# Substitutions in a minibinder against CnrH

The target is the RNA polymerase sigma factor CnrH from Rhodobacterales.

Target sequence: MLFPLFQYGFLHVSFDHQLKEALPHLWRYGFSLTRDRVQADDLVQDSVERALRKRKLWDQSQPLKPWVMKILLNVFRDRFRARNRLAEVPFEPEYSGSVEDRSVEDRSELNAVVARMQTLPETQLQALQLVAFGGLTYAECAEVLGVPTGTILSRVARARAKLNEDAAKAAPTLRSVT

Starting binder: MKISIEKVLELIKEAIKDIPDPDQAYQIILIVAAAYLFKNSGDDEKEQEKLFEKKEKIYDYAKELYEEFLKKK

Structure prediction before any mutation:
């Protein structure tokens, strides 16, 4: 098969090059976890330093990005013991100052989707955020989170179903201005 | 109903203009981009995977909006 040869050729790219290509994904995911630019920068910096110290442990037959992403997630969990606090962002963009017909309707639907994300169970939100921001395949996300790939698929499917369901319309007390 | 990605990014830009904290604004950009991806992917896991393979384009748009926001601050 060509997969082993392709992966082997790709993995001859230097550690430093692969790490630089991973940095935007580390920052996006780190920011989604910390919700603060200074904390995200510090988290990413610490994770990169650990990756450099541990680089001999990296399996060169595998992509670097999932490995470094796992380091970042472990550093975050060790530091903060925090749940994903994304759902606790004060969401003031519920304002309805604009009067554009189609624009107002689109904004209301967007606000509803964001509010539904804040109701997601932590494990579903973690999976959704990693899939969205990690630059990883589903199998790689599963490796980072330490769960089977089927678990990632089911968590993402459930999260997406909740984001698209009309059930969120049944409990919008703070936004129900007619 | 599907919304174009360009339209979603315009709505994000409009929604965050009244948010004074750039970190809060950036977090909202990321949340909305992720929610939009999942809303538009359909129920099929293979369609979801295809959409997410193109997510770098979505992040390029979101990054441009965030950088424009930072320049105003």
């Amino acid at each position: 098969m060509l997969f082993p040869l392709f992966q082997y050729g790709f993995l001859h790219v230097s550690f430093d090059h692969q790490l630089k290509e991973a940095l935007p994904h580390l920052w996006r995911y780190g920011f989604s976890l910390t919700r603060d630019r200074v904390q995200a920068d510090d988290l990413v910096q610490d994770s990169v330093e650990r990756a450099l110290r541990k680089r001999k442990l990296w399996d060169q037959s595998q992509p670097l990005k999932p490995w470094v992403m796992k380091i970042l997630l472990n550093v975050f969990r060790d530091r903060f013991r925090a749940r994903n606090r994304l759902a606790e962002v004060p969401f003031e963009p519920e304002y309805s100052g604009s009067v554009e017909d189609r624009s107002v309707e689109d904004r209301s639907e967007l606000n509803a989707v964001v509010a539904r994300m804040q109701t997601l169970p932590e494990t579903q939100l973690q999976a959704l955020q990693l899939v969205a921001f990690g630059g990883l395949t589903y199998a790689e996300c599963a490796e980072v989170l330490g769960v089977p790939t089927g678990t990632i698929l089911s968590r993402v499917a459930r999260a997406r179903a909740k984001l698209n369901e009309d059930a969120a319309k049944a409990a919008p007390t703070l936004r129900s201005v007619t | 109903m599907k919304i174009s990605i360009e339209k979603v990014l315009e709505l994000i830009k409009e929604a965050i203009k009244d948010i004074p904290d750039p970190d809060q604004a950036y977090q909202i950009i990321l949340i909305v981009a992720a929610a939009y991806l999942f809303k538009n992917s359909g129920d099929d896991e293979k369609e979801q995977e295809k959409l997410f393979e193109k997510k770098e384009k979505i992040y390029d748009y979101a990054k441009e909006l965030y950088e424009e926001f930072l320049k105003k601050k």

All structures and binding outcomes here are computed predictions, not laboratory measurements.

## The binder's helices and connecting loops

The first design, D44K/Y59R, changes a loop and helix 3 of the starting binder, which has no reliable pose from which to read contacts. With these substitutions, the binder is predicted to become weaker. It too lacks a reliable pose, so no contact explains the difference, and the start remains the current lead.

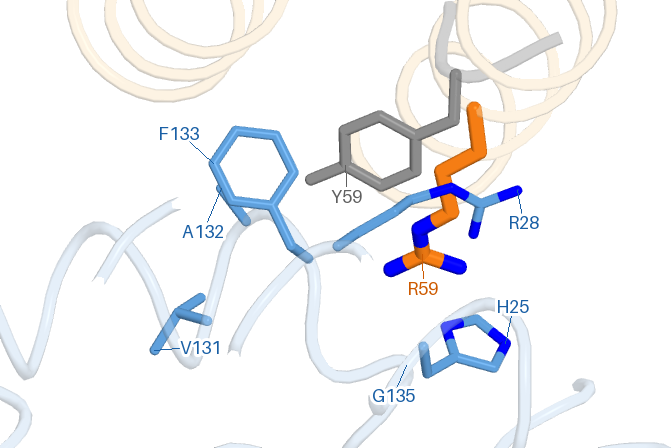
Y59R near target R28, A132 and F133, with the old side chain gray, the new one orange and target residues blue. In every panel, a dashed line is a polar contact in that particular model; a bond that most other predictions lack is treated as absent in the text.

D18K/L37F alters helices 1 and 2, again with no known contacts to go on. Applied to the current lead, it strongly favors predicted binding and is carried forward. A defined pose emerges, in which F37 grazes target V131 and K18 makes no lasting contact. These sparse contacts hardly explain the gain, and neither substitution can be credited alone.

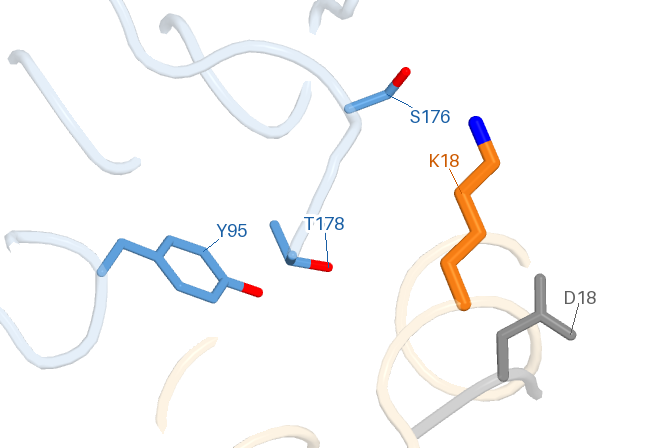
D18K with target Y95, S176 and T178.

Next is I19F/D23S/K63L. Loop residue I19 has no stable contact, while K63 rests on target W27. D23 lies against target F31 and the like-charged D36, and hydrogen-bonds to the target R37 backbone. The result is predicted to bind much more loosely than the current lead. The pose becomes uncertain, possibly because serine and leucine cannot replace those contacts.

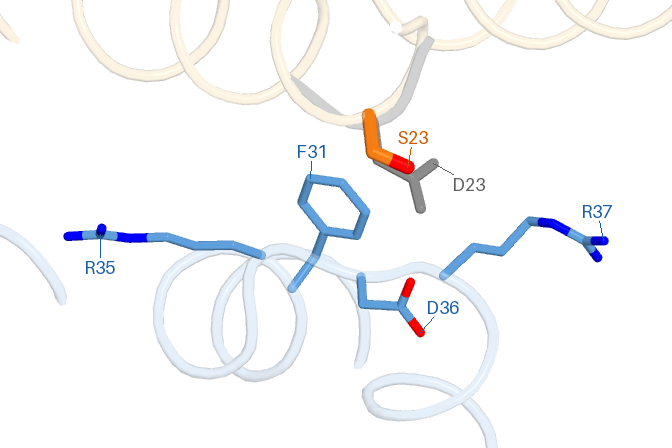
D23S with target F31, R35, D36 and R37.

In P20L/I28A/Y66V, loop residue P20 has no regular partner, I28 nestles against target Y95, L110 and V114, and Y66 meets target R37. Once these substitutions are introduced, the modelled binder becomes much weaker. No dependable pose remains. Shrinking two contacting side chains may leave gaps, and losing proline may loosen the loop.

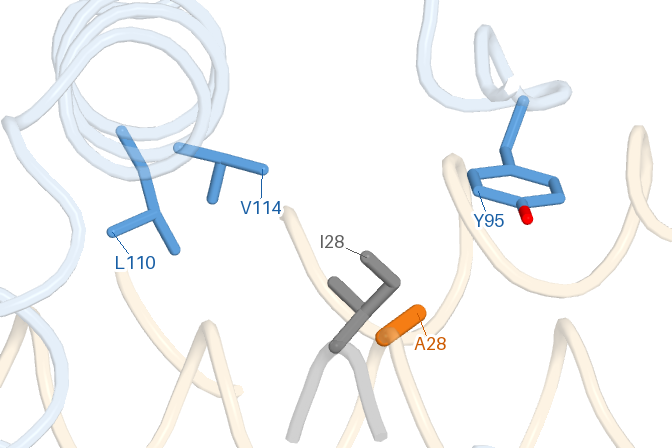
I28A with target Y95, L110 and V114.

K18E/Q24E/Y66F changes the unengaged K18, along with Q24, which brushes target E94 and Y95, and Y66, which lies on target R37. It strongly disfavors predicted binding. E18 forms a salt bridge with target R107, but E24 only skims target S98 and F66 hardly reaches R37. Helix 3 also loses contacts with target H25 and W27, which may outweigh the new ion pair.

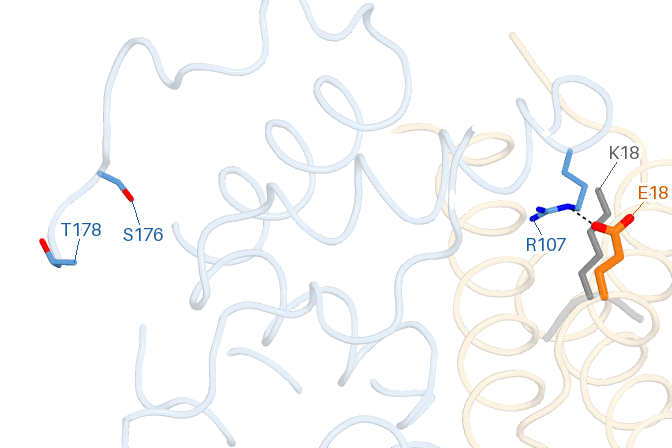
K18E with target R107, S176 and T178.

## Helices 2 and 3, from target F31 to Y138

Q27M/F52N/Y59F is evaluated next. Q27 lightly touches target F31, S32 and R35, F52 sits on target G135, and Y59 contacts target R28 and F133. This design is predicted to bind more tightly and becomes the current lead. M27 settles against Q27's neighbors and target F91, F59 adds target A132, and N52 makes no lasting contact. Less polar side chains at 27 and 59 plausibly suit these partly aromatic surfaces, though neither is tested alone.

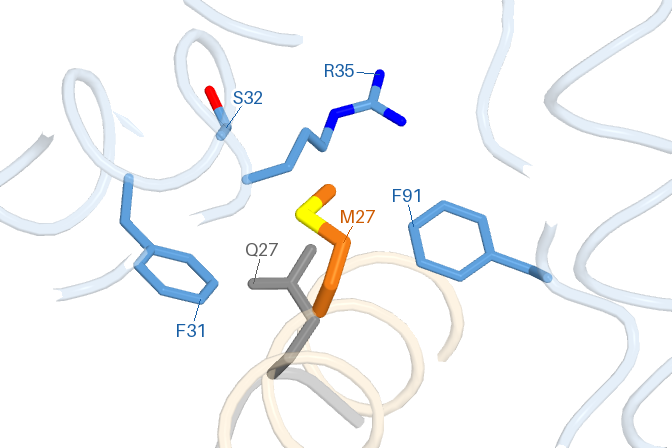
Q27M with target F31, S32, R35 and F91.

D23N/Q48L replaces the aspartate beside target F31, D36 and R37, and a helix 3 glutamine that grazes target Y138. With the pair in place, the binder is computed to be much weaker. L48 packs against Y138, but N23 keeps only F31, and binder M27 and I31 lose target F91. Loosening around the start of helix 2 may be the cost.

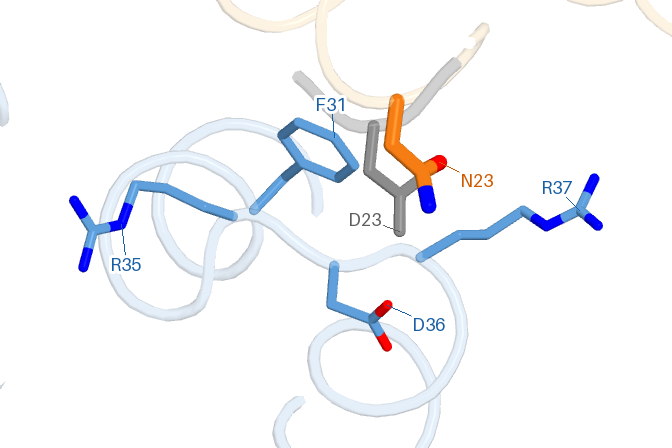
D23N with target F31, R35, D36 and R37.

In F38L/G42T/D43E, F38 contacts target L128, V131, A132 and V156, and its backbone hydrogen-bonds to target R160. Loop residues G42 and D43 are unengaged. The combination favors predicted binding and is kept. L38 fits among target L128, V156, A159, R160 and L163, while T42 and E43 just reach target Y138 and L153, respectively. Binder K39 and S41 gain hydrogen bonds to target N164 and R160, suggesting that the smaller leucine may let this helix end seat better.

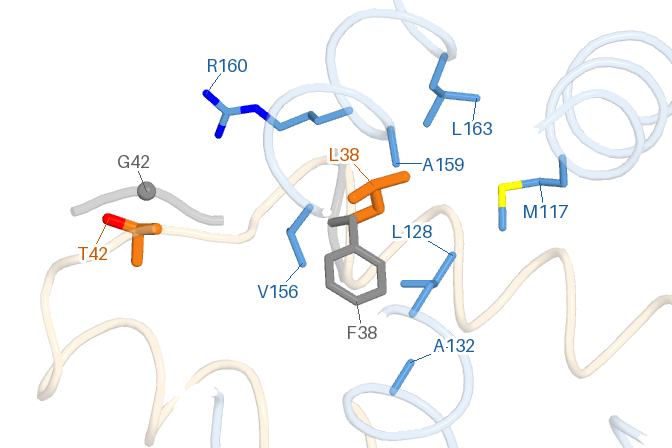
F38L/G42T with target L128, V156, A159, R160 and L163.

Y26K/I28W/Q48W alters Y26 on target W27 and F31, I28 on target L110, and Q48, now hydrogen-bonded to target Y138. The result is a far looser binder than the current lead in the prediction. K26 keeps the same neighbors and both tryptophans find extra ones, but the pose shifts. Binder D23 loses target F31 and R37, and binder I31 loses target M117. The bulky rings may push helix 2 out of place.

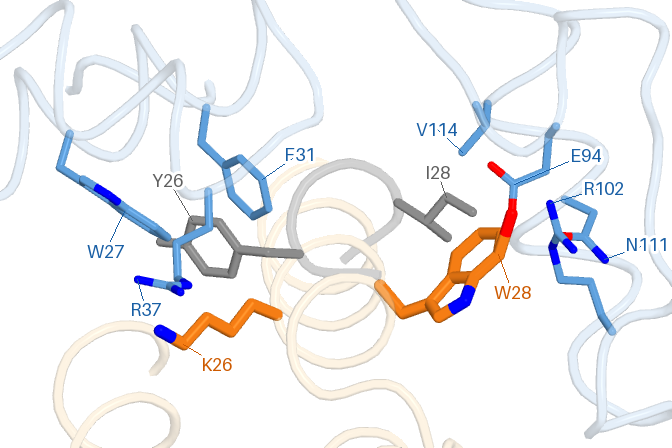
I28W/Y26K with target W27, F31, N111 and V114.

N40G/Q48L replaces N40, which has no stable contact at the end of helix 2, and removes the Q48 hydrogen bond to target Y138. The binder is predicted to become tighter, and this is the new current lead. L48 lies against the Y138 ring, a reasonable partner for leucine, while G40 stays unengaged but may ease the turn into the loop. Q48L also appeared in a weaker design, so its effect seems to depend on its companions.

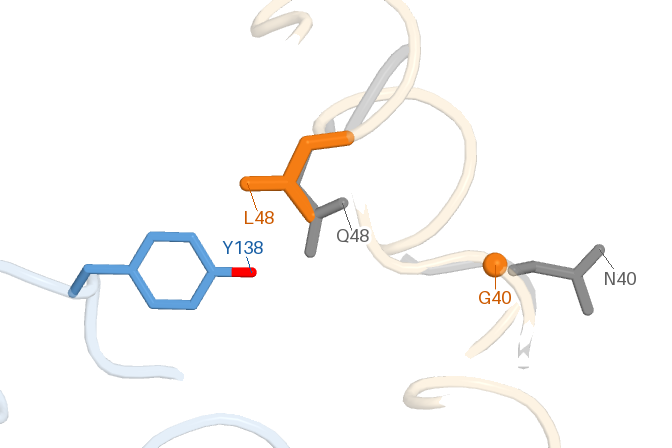
Q48L/N40G with target Y138.

## The middle of helix 2 and neighboring helix 3

I31H/F59Y changes I31, set among target F91, V114 and M117, and F59, against target R28, A132 and F133. Applied to the current lead, it strongly disfavors computed binding. H31 retains only M117. Y59 gains a hydrogen bond to the A132 backbone but loses its packing on A132 and F133. Polar groups probably suit these greasy patches poorly.

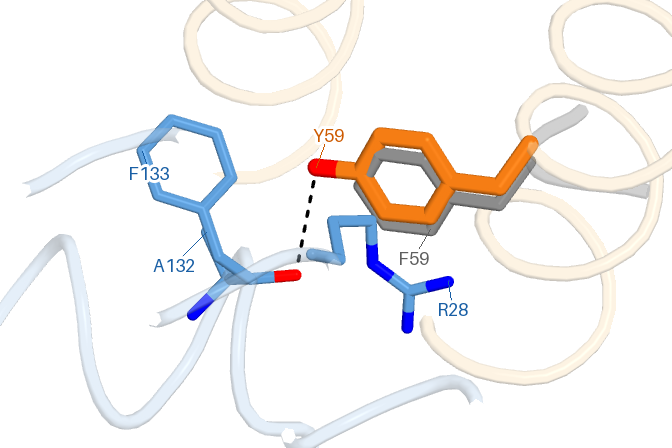
F59Y with target R28, A132 and F133.

I31A/A34L shrinks that same isoleucine and enlarges A34, which faces target L128 and F133. The resulting binder is predicted to be looser than the current lead. A31 only skims target V113, V114 and M117. L34 adds target M117 and Q129, but binder L38 loses target V156. Bulk at 34 apparently cannot make up for a hollow at 31, and may itself crowd the helix.

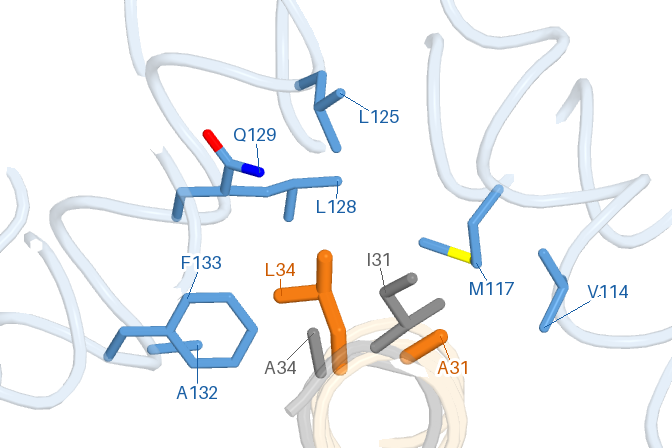
A34L/I31A with target V114, M117, L128, Q129 and F133.

## Helix 1 and the flanks of helix 2

In A15N/D23N/Q24D, A15 grazes target L110, D23 holds target F31 and R37, and Q24 rests on target Y95. Once these are substituted, the modelled binder becomes much weaker. N23 keeps the R37 backbone hydrogen bond and adds one to target D36, while D24 moves to target F91. N15 presses on L110, and binder L11 loses that residue, so a polar side chain may be displacing a better hydrophobic contact.

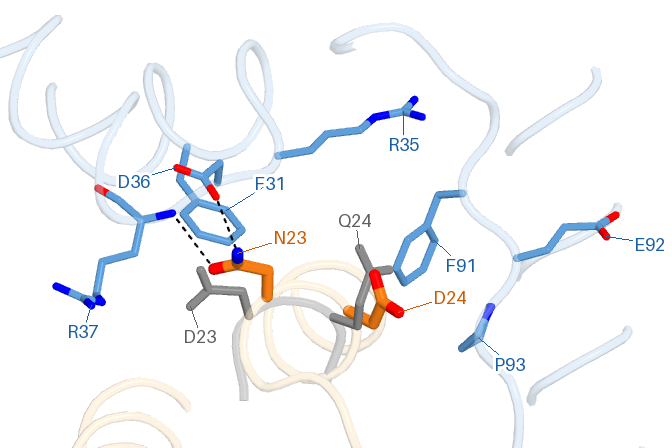
D23N/Q24D with target F31, D36, R37 and F91.

E14N/L30S/A35R involves three contacting residues. E14 hydrogen-bonds to target S108 and touches target L110, L30 lies against target R28, F31 and F133, and A35 faces target M117. The set strongly disfavors predicted binding. No trustworthy pose survives, plausibly because serine strips away nonpolar packing and arginine forces a large charged group against methionine.

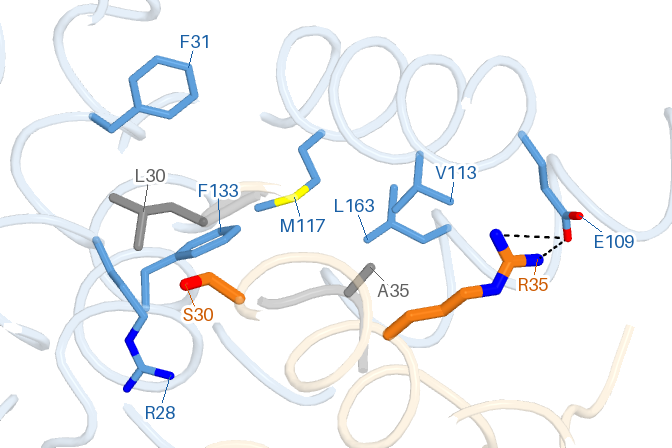
A35R/L30S with target R28, F31, M117 and F133.

D23N/D60K pairs the aspartate beside target F31, D36 and R37 with a helix 3 residue that has no steady partner. This design is expected to bind more loosely than the current lead. N23 again hydrogen-bonds to target D36 and R37, and K60 stays unengaged. Binder K55 and E56 lose hydrogen bonds to target V131 and H25, respectively, perhaps because the added positive charge disturbs helix 3.

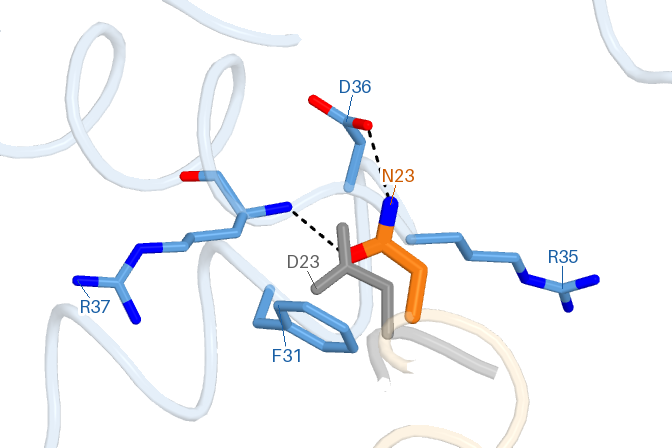
D23N with target F31, R35, D36 and R37.

L11I/D23K/F37L changes L11 on target E109 and L110, D23 at target F31 and R37, and F37 on target L128, V131 and A132. With these substitutions, the binder is predicted to become far weaker. Its pose is unresolved. Lysine may be repelled by target R35 and R37, and F37L undoes part of the design that first gave a defined pose.

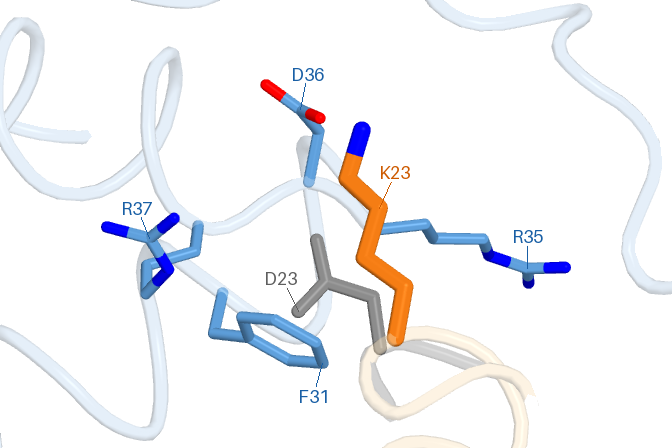
D23K laid onto the earlier design's pose, with target F31, R35, D36 and R37.

D23N/L65I combines the aspartate at target F31, D36 and R37 with a helix 3 leucine lacking any stable target contact. It strongly disfavors modelled binding. N23 hydrogen-bonds to target D36 and R37 and I65 stays unengaged, while binder K7 loses packing on target E109 and binder K55 its bond to target V131. These changes explain little of so large a drop. Every design replacing D23 fares worse, hinting that its charge suits the nearby arginines, although it is never changed alone.

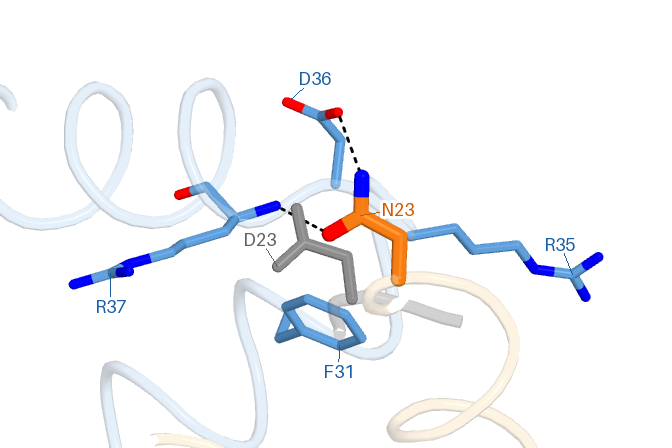
D23N beside target F31, R35, D36 and R37.

## The whole interface

The best design carries D18K/Q27M/L37F/F38L/N40G/G42T/D43E/Q48L/F52N/Y59F. It has a confidently modelled interface and is predicted to bind far better than the start.

Final binder: MKISIEKVLELIKEAIKKIPDPDQAYMIILIVAAAYFLKGSTEDEKELEKLNEKKEKIFDYAKELYEEFLKKK

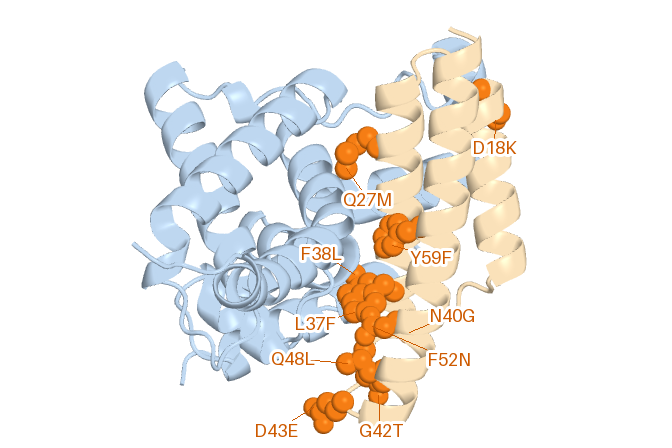
The final complex, with the target pale blue, the binder pale orange and side chains that differ from the start as orange spheres.

Against CnrH, the predictions favor a hydrophobic face on binder helix 2. M27 and L30 cover target F31, while medium-sized aliphatic I28 and I31 meet target V114. Small A34 and A35, aromatic F37 and branched L38 spread over the target surface around M117, L128 and A132. Helix 1 contributes L11 against target L110, and helix 3 places L48 on target Y138 and F59 on target F133.

Around this core, the favored design has polar anchors, each pairing a binder residue with a target one: K7 with E109, E14 with S108, D23 with the R37 backbone, K39 with N164, S41 with R160, K55 with the V131 and A132 backbone, and E56 with H25 and R28.

The predictions disfavor designs that replace binder D23, shrink I28 or I31, put tryptophans at 28 and 48, or bring polar groups to 30, 31 or 35. Because substitutions come in groups, these preferences are inferences. Across the designs, a new hydrogen bond or salt bridge often fails to improve predicted binding when established contacts are lost with it.